# Redesigning an antibody against a Rhizoctonia solani protein

The target is the inhibitor I9 domain-containing protein from Rhizoctonia solani.

Target sequence: MARPPQATPTNLAAFIPCLSGTGIPNSYLVKLKASANLDQHLVSVQAQYHNDSPPFVLQYKFNPDLINGYSASMGQSVLKRLQKRSDVEAIYQTCK

Starting antibody Fv, with heavy (HC) and light (LC) chains each numbered sequentially: VH: EVQLVQSGAEVKKPGASVKVSCKASGYTFIVFDIYWVRQAPGQGLEWIGEIEIELGSTNFNEKFKSRATLTVDTSTSTAYLELSSLRSEDTAVYYCARLPSDSYWGQGTLVTVSS VL: DIQMTQSPSSLSASVGDRVTITCKASQNIDDVLAWFQQKPGKAPKGLIRSASNLESGVPSRFSGSGSGTDFTLTISSLQPEDFATYYCQQDDSDEPTFGQGTKVEIK

Here is the predicted structure of the unmutated complex.
């Protein structure tokens, strides 16, 4: 049985800003849940945001056996929509 | 060409349920999400909920959470909203819309709830 | 809930006028705001997403600006087909909300 939401429960993945120095604007690491299909996730996200400004651009796809995720550049609205996806665990701002 | 075509108008009694369909064409159905929005006569827009078709998750406006069900049939590229325990204040035009990215809206389905 | 308040509730304008509609959010929503146009008896039509990004096929006389809590939709030269009701919507929170609408009428 799904728990009823309390107050304003959010399914938002955590966003972690760069804490060790200077963050790279619009550059993020997206960590998916362990059970998520990375390739299918990217097919969907690229189709959804290919005409956005700033554009969604995949930078690097990690080996899913090590980290199920990728790095990409994107705007704030895309970042927020990714945080709402049920297959996203966390998003980290990339550091210089 | 992206199109969302909704089922026809419904007249219901209080306490009944209604199921509105939204058939999608012109794009890969599972890749995008479906929002449901309603508009009571002379009123503004009210978000009901959304379904993440690829992943099967749903999210609802708290107001509707206990009465609304969102489902899909991927073999017919059709999304459904079911709203139960209808009241007269549920009289509205119900819309489906495709998100994210540029939005595409169905033509609307009038649901009238009256004694 | 994030409340969205539009101003004005209605306005009268002539073809060719510059029209400005504002939308205020009850808290910071970054740029996660959309604008929609609705004509009587029709479904809403998306105009702008992410505060300033024109949707495909929307005429360039429409523009959006703002971030945080204060947002503006501008029609640079009103055309006969622009007489409609305009809604803003935030999609920053888990429960998207709409403004109450701004009706643009012919003077």
């Amino acid at each position: 049985m799904a728990r009823p939401p309390q107050a304003t429960p959010t399914n938002l993945a955590a966003f972690i800003p760069c804490l060790s120095g200077t963050g790279i604007p619009n550059s993020y690491l997206v960590k998916l849940k362990a059970s998520a299909n990375l390739d299918q996730h990217l097919v969907s996200v690229q189709a959804q945001y290919h005409n956005d400004s700033p554009p969604f651009v995949l930078q690097y796809k990690f080996n899913p056996d090590l980290i199920n995720g990728y790095s990409a550049s994107m705007g704030q609205s895309v970042l927020k929509r990714l945080q709402k996806r049920s297959d996203v665990e966390a998003i980290y701002q990339t550091c210089k | 060409e992206v199109q969302l075509v909704q089922s026809g108008a419904e007249v219901k009694k209080p306490g009944a349920s209604v199921k509105v369909s939204c058939k999608a064409s012109g794009y890969t159905f599972i890749v995008f999400d479906i929002y449901w929005v309603r508009q009571a006569p002379g009123q503004g827009l009210e978000w009901i909920g959304e379904i993440e078709i690829e992943l099967g998750s749903t999210n609802f406006n708290e107001k509707f959470k206990s009465r609304a069900t969102l489902t899909v049939d991927t073999s017919t590229s059709t999304a459904y909203l079911e709203l139960s325990s209808l009241r007269s204040e549920d009289t509205a035009v119900y819309y489906c819309a495709r998100l994210p990215s540029d939005s595409y809206w169905g033509q609307g389905t009038l649901v009238t709830v009256s004694s | 809930d994030i409340q969205m308040t539009q101003s004005p509730s209605s306005l009268s304008a002539s073809v060719g006028d510059r029209v400005t509609i504002t939308c205020k959010a009850s808290q910071n929503i970054d740029d996660v705001l959309a604008w929609f146009q609705q004509k009587p008896g029709k479904a809403p039509k998306g105009l702008i997403r992410s505060a300033s990004n024109l949707e495909s096929g929307v005429p360039s006389r429409f523009s959006g600006s703002g971030s945080g809590t204060d947002f503006t939709l501008t029609i640079s030269s009103l055309q006969p087909e622009d007489f409609a009701t305009y809604y803003c919507q935030q999609d920053d929170s888990d429960e998207p909300t709409f403004g109450q609408g701004t009706k643009v009428e012919i003077k």

All structures and binding effects here are computed predictions, not experimental findings.

## Design 1: HC E54G and LC D94E

HC E54 hydrogen-bonded to target S44 and formed a salt bridge with R85, while LC D94 hydrogen-bonded to target T10. With both mutated, expected binding was about the same, so the starting antibody remained the running best. Glycine made no steady contact, but the longer LC E94 reached the backbone of N11 and L12. A loss and a gain may have cancelled.

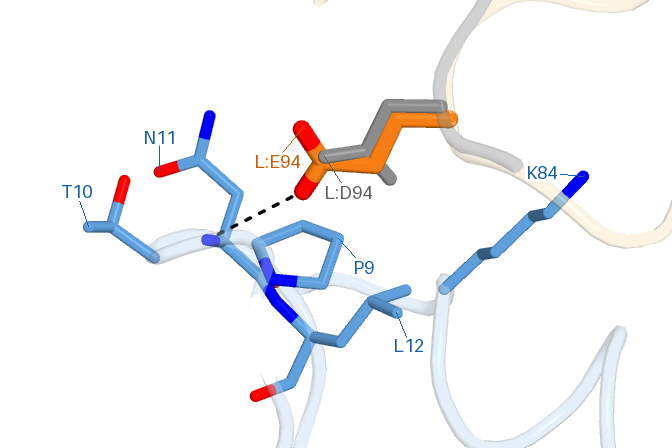
LC D94E near target T10, N11 and L12, with the old side chain gray, the new one orange and the target's residues blue. Here and below, any dashes link polar atoms that lie close in one sampled model; some don't hold up in repeat predictions, and the text doesn't count them.

## Design 2: HC F32R and LC R49K

HC F32 rested against target Q48, and the framework residue LC R49 paired with target D52. The design was expected to be a weaker binder. Both replacements kept those contacts, though HC P100 lost Q48, leaving no obvious cause. Perhaps flexible arginine was a poor substitute for a flat ring.

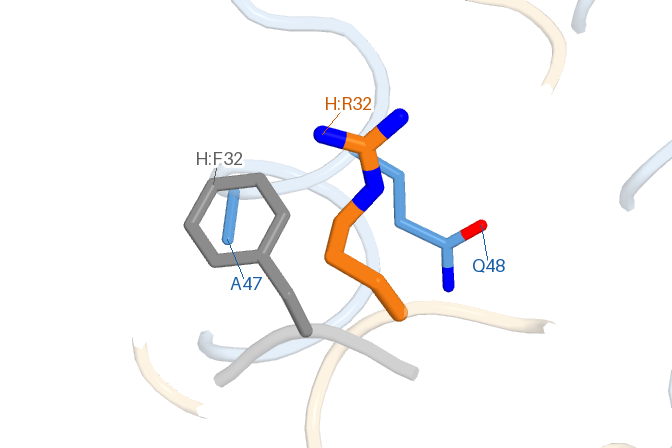
HC F32R beside target A47 and Q48.

## Design 3: HC F32L and LC V32N

These mutations replaced the ring against target Q48 and the valine against target S77. A far weaker binder was predicted. Yet leucine touched A47 and Q48, and asparagine hydrogen-bonded to the S77 backbone and reached K80. The added contacts did not explain the drop.

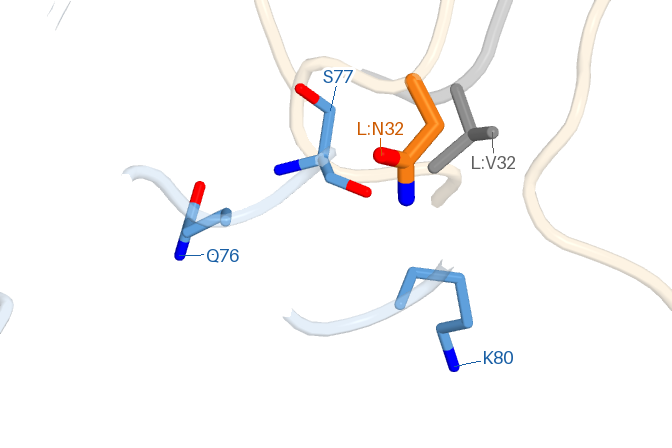
LC V32N among target Q76, S77 and K80.

## Design 4: HC F32L and LC D30N

Leucine again replaced the ring on target Q48, this time alongside a mutation of LC D30, which lay against target Q76. This pair was also expected to bind far more weakly. Asparagine kept Q76, while leucine only grazed Q48. As the mutation shared with design 3, HC F32L was the likelier culprit, though it was never tested alone.

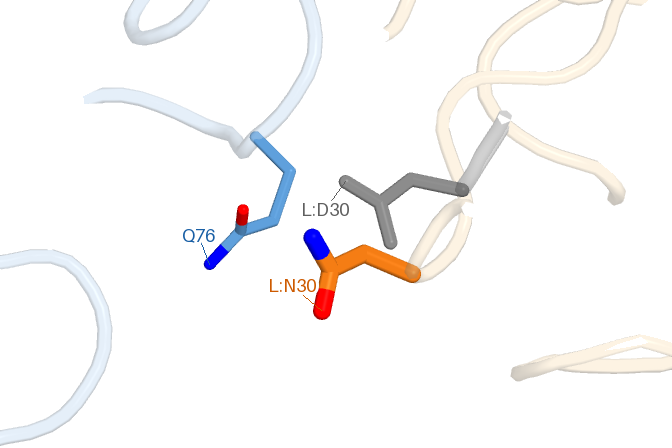
LC D30N next to target Q76.

## Design 5: HC F32W and LC V32L

The residues touching target Q48 and S77 both grew larger. Predicted binding hardly changed. Tryptophan added A47 and leucine added K80, but the antibody shifted, breaking the salt bridges from HC D33 to R81 and HC E54 to R85. The extra packing may have offset those losses.

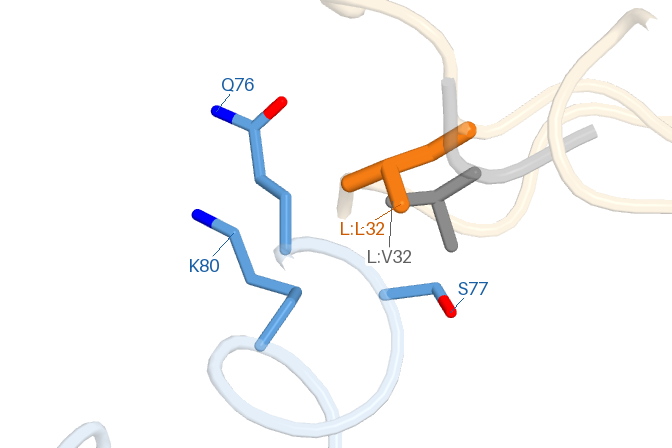
LC V32L with target Q76, S77 and K80.

## Design 6: HC L55V

HC L55 lay against target loop residues S86 and D87. Valine alone made this a much weaker binder in the prediction. It retained only D87, although HC E54 and HC S57 gained hydrogen bonds. Branching close to the backbone may have fitted poorly here, but the contacts did not settle the cause.

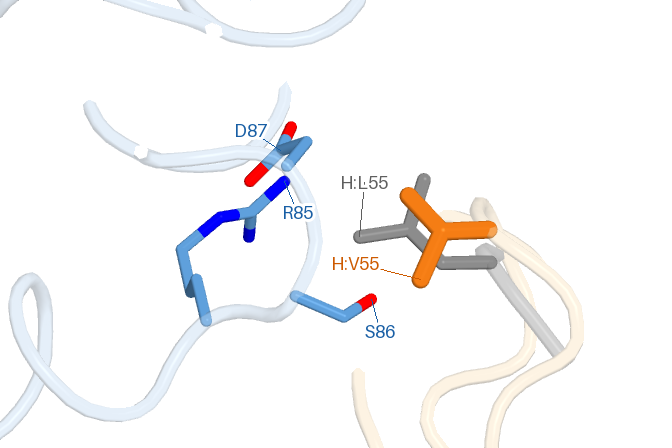
HC L55V beside target R85, S86 and D87.

## Design 7: HC E52M and LC D92Y

HC E52 hydrogen-bonded to target S86, and LC D92 formed a salt bridge with target K80. The design was expected to be a stronger binder and became the running best, carrying both mutations forward. Methionine settled against K84 and R85, and tyrosine against K80. Lysine and arginine have long hydrocarbon stems, and covering them may have been worth more than the lost polar bonds.

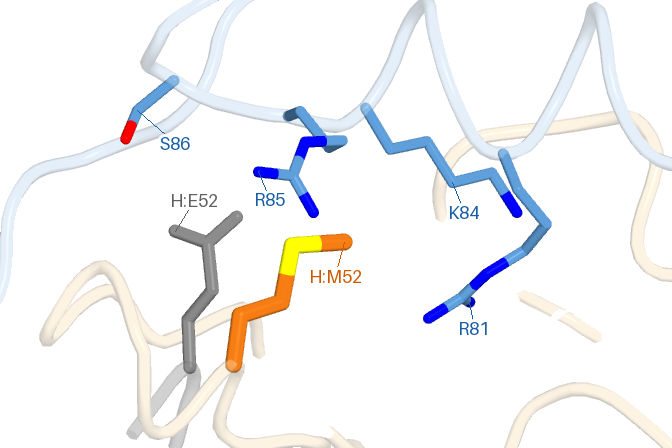
HC E52M near target K84, R85 and S86.

## Design 8: HC F32Y

The ring against target Q48 gained a hydroxyl. Expected binding stayed level, and phenylalanine was retained. Tyrosine touched A47 and Q48 and hydrogen-bonded to the A47 backbone. Together with the earlier substitutions, this suggested that an aromatic ring mattered more than an extra bond.

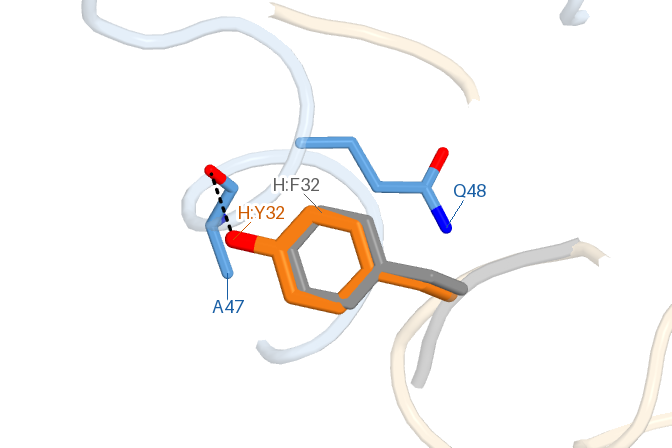
HC F32Y against target A47 and Q48.

## Design 9: HC L55A and LC D31N

In the running best, HC L55 contacted target R85 and D87, while LC D31 only brushed target Q76 and S77. An equally strong binder, more or less, was predicted, and neither mutation was kept. Alanine held on to R85 and made a backbone hydrogen bond to S86, while asparagine stayed marginal. Lost bulk alone therefore seemed unlikely to explain valine's result.

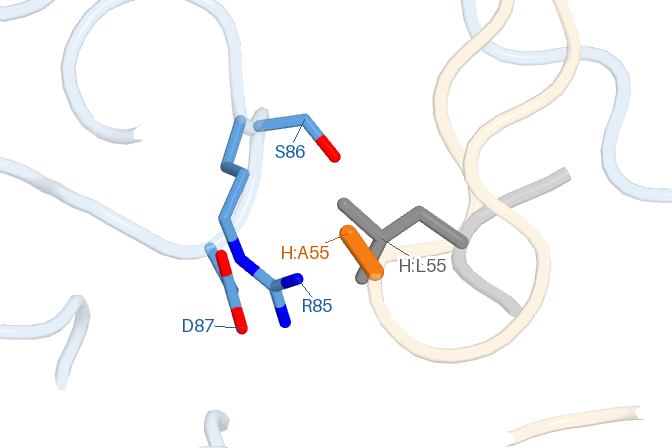
HC L55A beside target R85, S86 and D87.

## Design 10: HC Y35I and LC S50A

HC Y35 made slight contact with target R81, and LC S50 hydrogen-bonded to target S77. The expected strength of binding was little changed. Isoleucine had no steady contact and alanine only skimmed S77, suggesting that neither original interaction was essential.

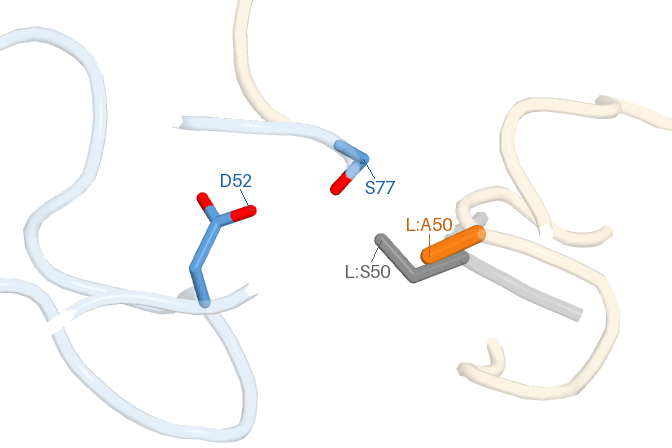
LC S50A near target D52 and S77.

## Design 11: HC G56N and LC S56H

HC G56 had no lasting target contact, and LC S56 just reached target N51. Predicted binding again matched the running best. Neither replacement engaged the target, so both positions were probably too peripheral to matter much.

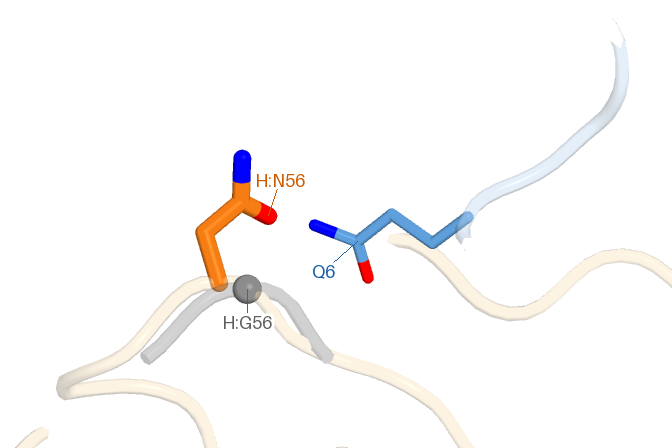
HC G56N with target Q6.

## Design 12: HC L55F and LC S50D

These mutations altered the leucine on target R85 and D87 and the serine bonded to target S77. The result was expected to be a far weaker binder. Aspartate still bonded to S77 but put negative charge near target D52. Phenylalanine spread over R85, S86 and D87, while HC M52 lost K84 and R85. Repulsion, crowding or both could have been responsible.

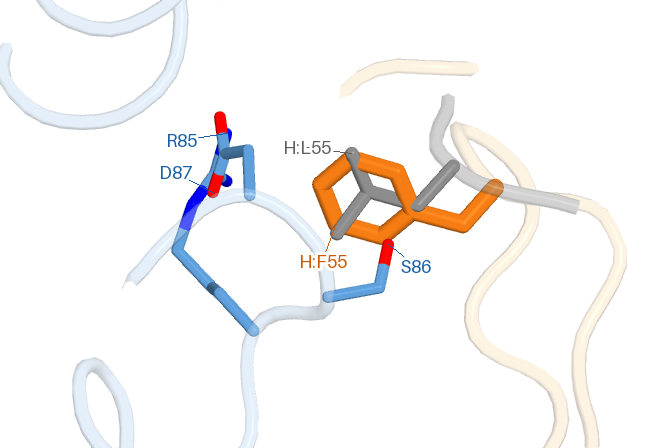
HC L55F against target R85, S86 and D87.

## Design 13: HC V31P and LC D94E

HC V31 made a backbone hydrogen bond to target Q48, and LC D94 now leaned on target L12. The prediction was for a stronger binder, and both mutations entered the new running best. The proline backbone bonded to S44 as well as Q48, and HC D33 gained a backbone bond to Q48. Glutamate lay along T10, N11 and L12, bonding to the N11 backbone. A stiffer loop and a longer reach may each have helped.

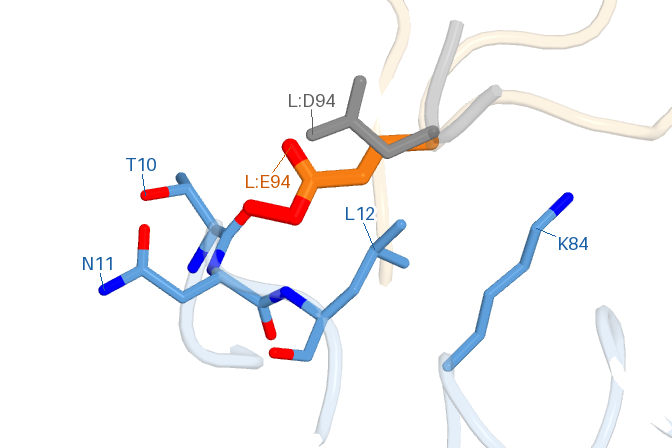
LC D94E along target T10, N11 and L12.

## Design 14: HC M52E and LC N53R

HC M52 covered target K84 and R85, while LC N53 touched target S53 and hydrogen-bonded to its backbone. Expected binding weakened. Glutamate restored the S86 bonds but gave up K84, and arginine lost the S53 bond. This fitted a preference for methionine at HC 52, without isolating it.

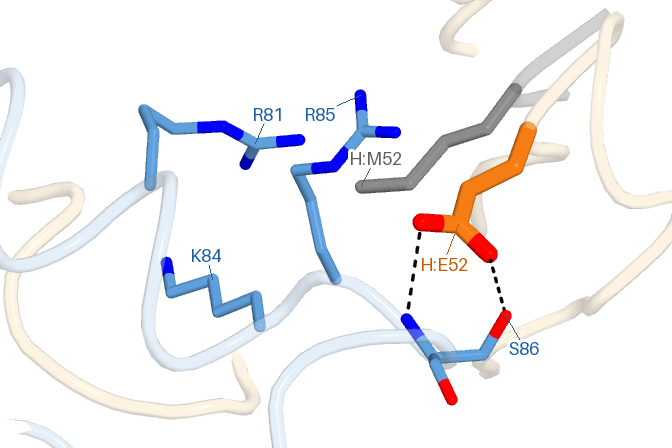
HC M52E near target K84, R85 and S86.

## Design 15: HC E54D and LC Y92M

HC E54 touched target Q40 and S44 and paired with R85, close to the like charge of D87. LC Y92 covered target K80. The design was expected to be a comparable binder and was not adopted. Aspartate kept the salt bridge and methionine still covered K80, so both apparently did much the same jobs.

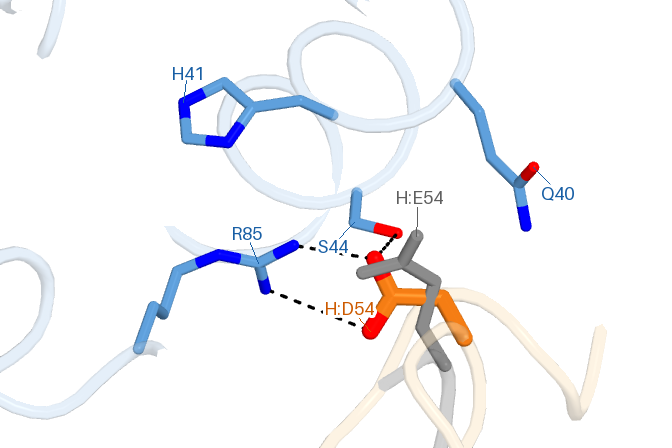
HC E54D among target Q40, S44 and R85.

## Design 16: HC E50P and LC Y92G

HC E50 formed a salt bridge with target R81, and LC Y92 rested on target K80. Predicted binding fell sharply. Proline made no steady contact, glycine scarcely reached K80, and HC D33 also lost its bridge to R81. Stripping partners from these basic residues was probably costly, and proline may also have distorted its strand.

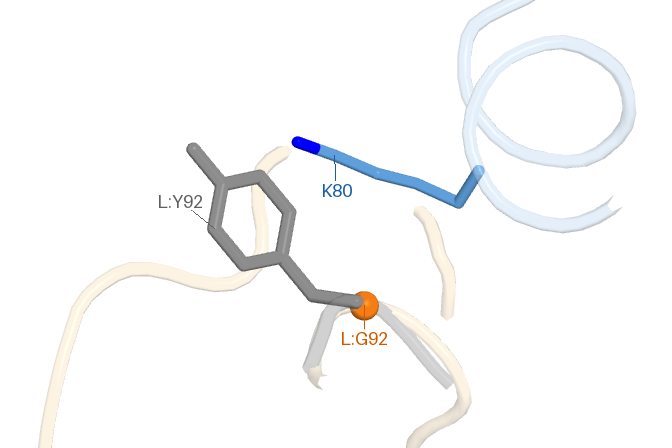
LC Y92G beside target K80.

## Design 17: HC P100A

HC P100, in the third heavy-chain loop, sat against target Y49. This single mutation was expected to give a stronger binder and became the running best. Alanine contacted Q48 instead, while neighboring HC S101 gained contacts with N51 and D52, including a hydrogen bond to the D52 backbone. Removing proline's constraint probably let the loop settle closer.

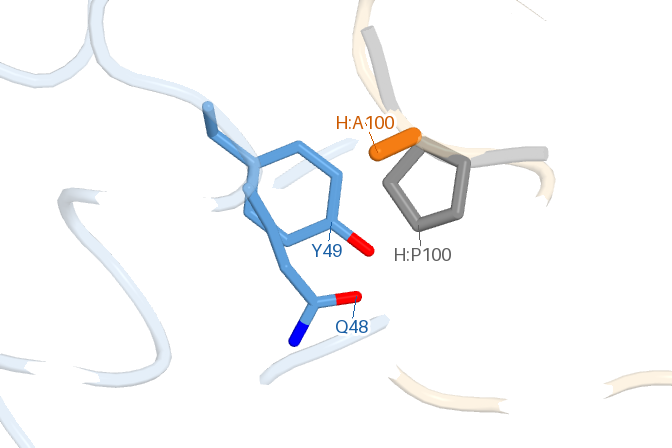
HC P100A near target Q48 and Y49.

## What this target wants

Design 17 was the best overall, carrying HC V31P, E52M and P100A with LC D92Y and D94E. It was expected to be a far stronger binder than the starting antibody, and its interface was predicted with confidence.

Final sequence: VH: EVQLVQSGAEVKKPGASVKVSCKASGYTFIPFDIYWVRQAPGQGLEWIGEIMIELGSTNFNEKFKSRATLTVDTSTSTAYLELSSLRSEDTAVYYCARLASDSYWGQGTLVTVSS VL: DIQMTQSPSSLSASVGDRVTITCKASQNIDDVLAWFQQKPGKAPKGLIRSASNLESGVPSRFSGSGSGTDFTLTISSLQPEDFATYYCQQDYSEEPTFGQGTKVEIK

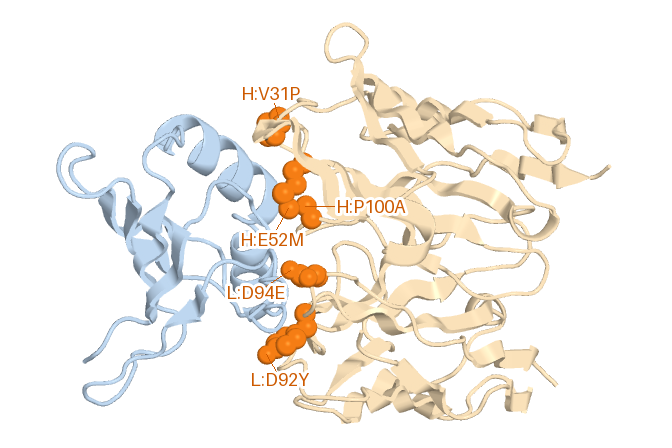
The final complex, with the target pale blue, the antibody pale orange and the changed side chains as orange spheres.

The predictions favor meeting the target's basic patch with both charge and packing. Acidic HC D33, HC E50 and LC D91 paired with R81, LC D91 also with K84, and HC E54 with R85. Beside them, the preferred designs had methionine at HC 52 over K84 and R85, and a sizeable uncharged residue at LC 92 over K80.

Around target S44 and Q48, they favor proline at HC 31, an aromatic ring at HC 32 and alanine at HC 100, the only gain traced to one mutation. Glutamate at LC 94 reached target N11 and L12, and LC R49 supplied a positive partner for target D52.

The clearest mutation to avoid is HC L55V. With less certainty, because they came in pairs, the predictions also disfavor leucine or arginine at HC 32, phenylalanine at HC 55, an acid at LC 50 near target D52, and removing the side chains that engage target K80 and R81.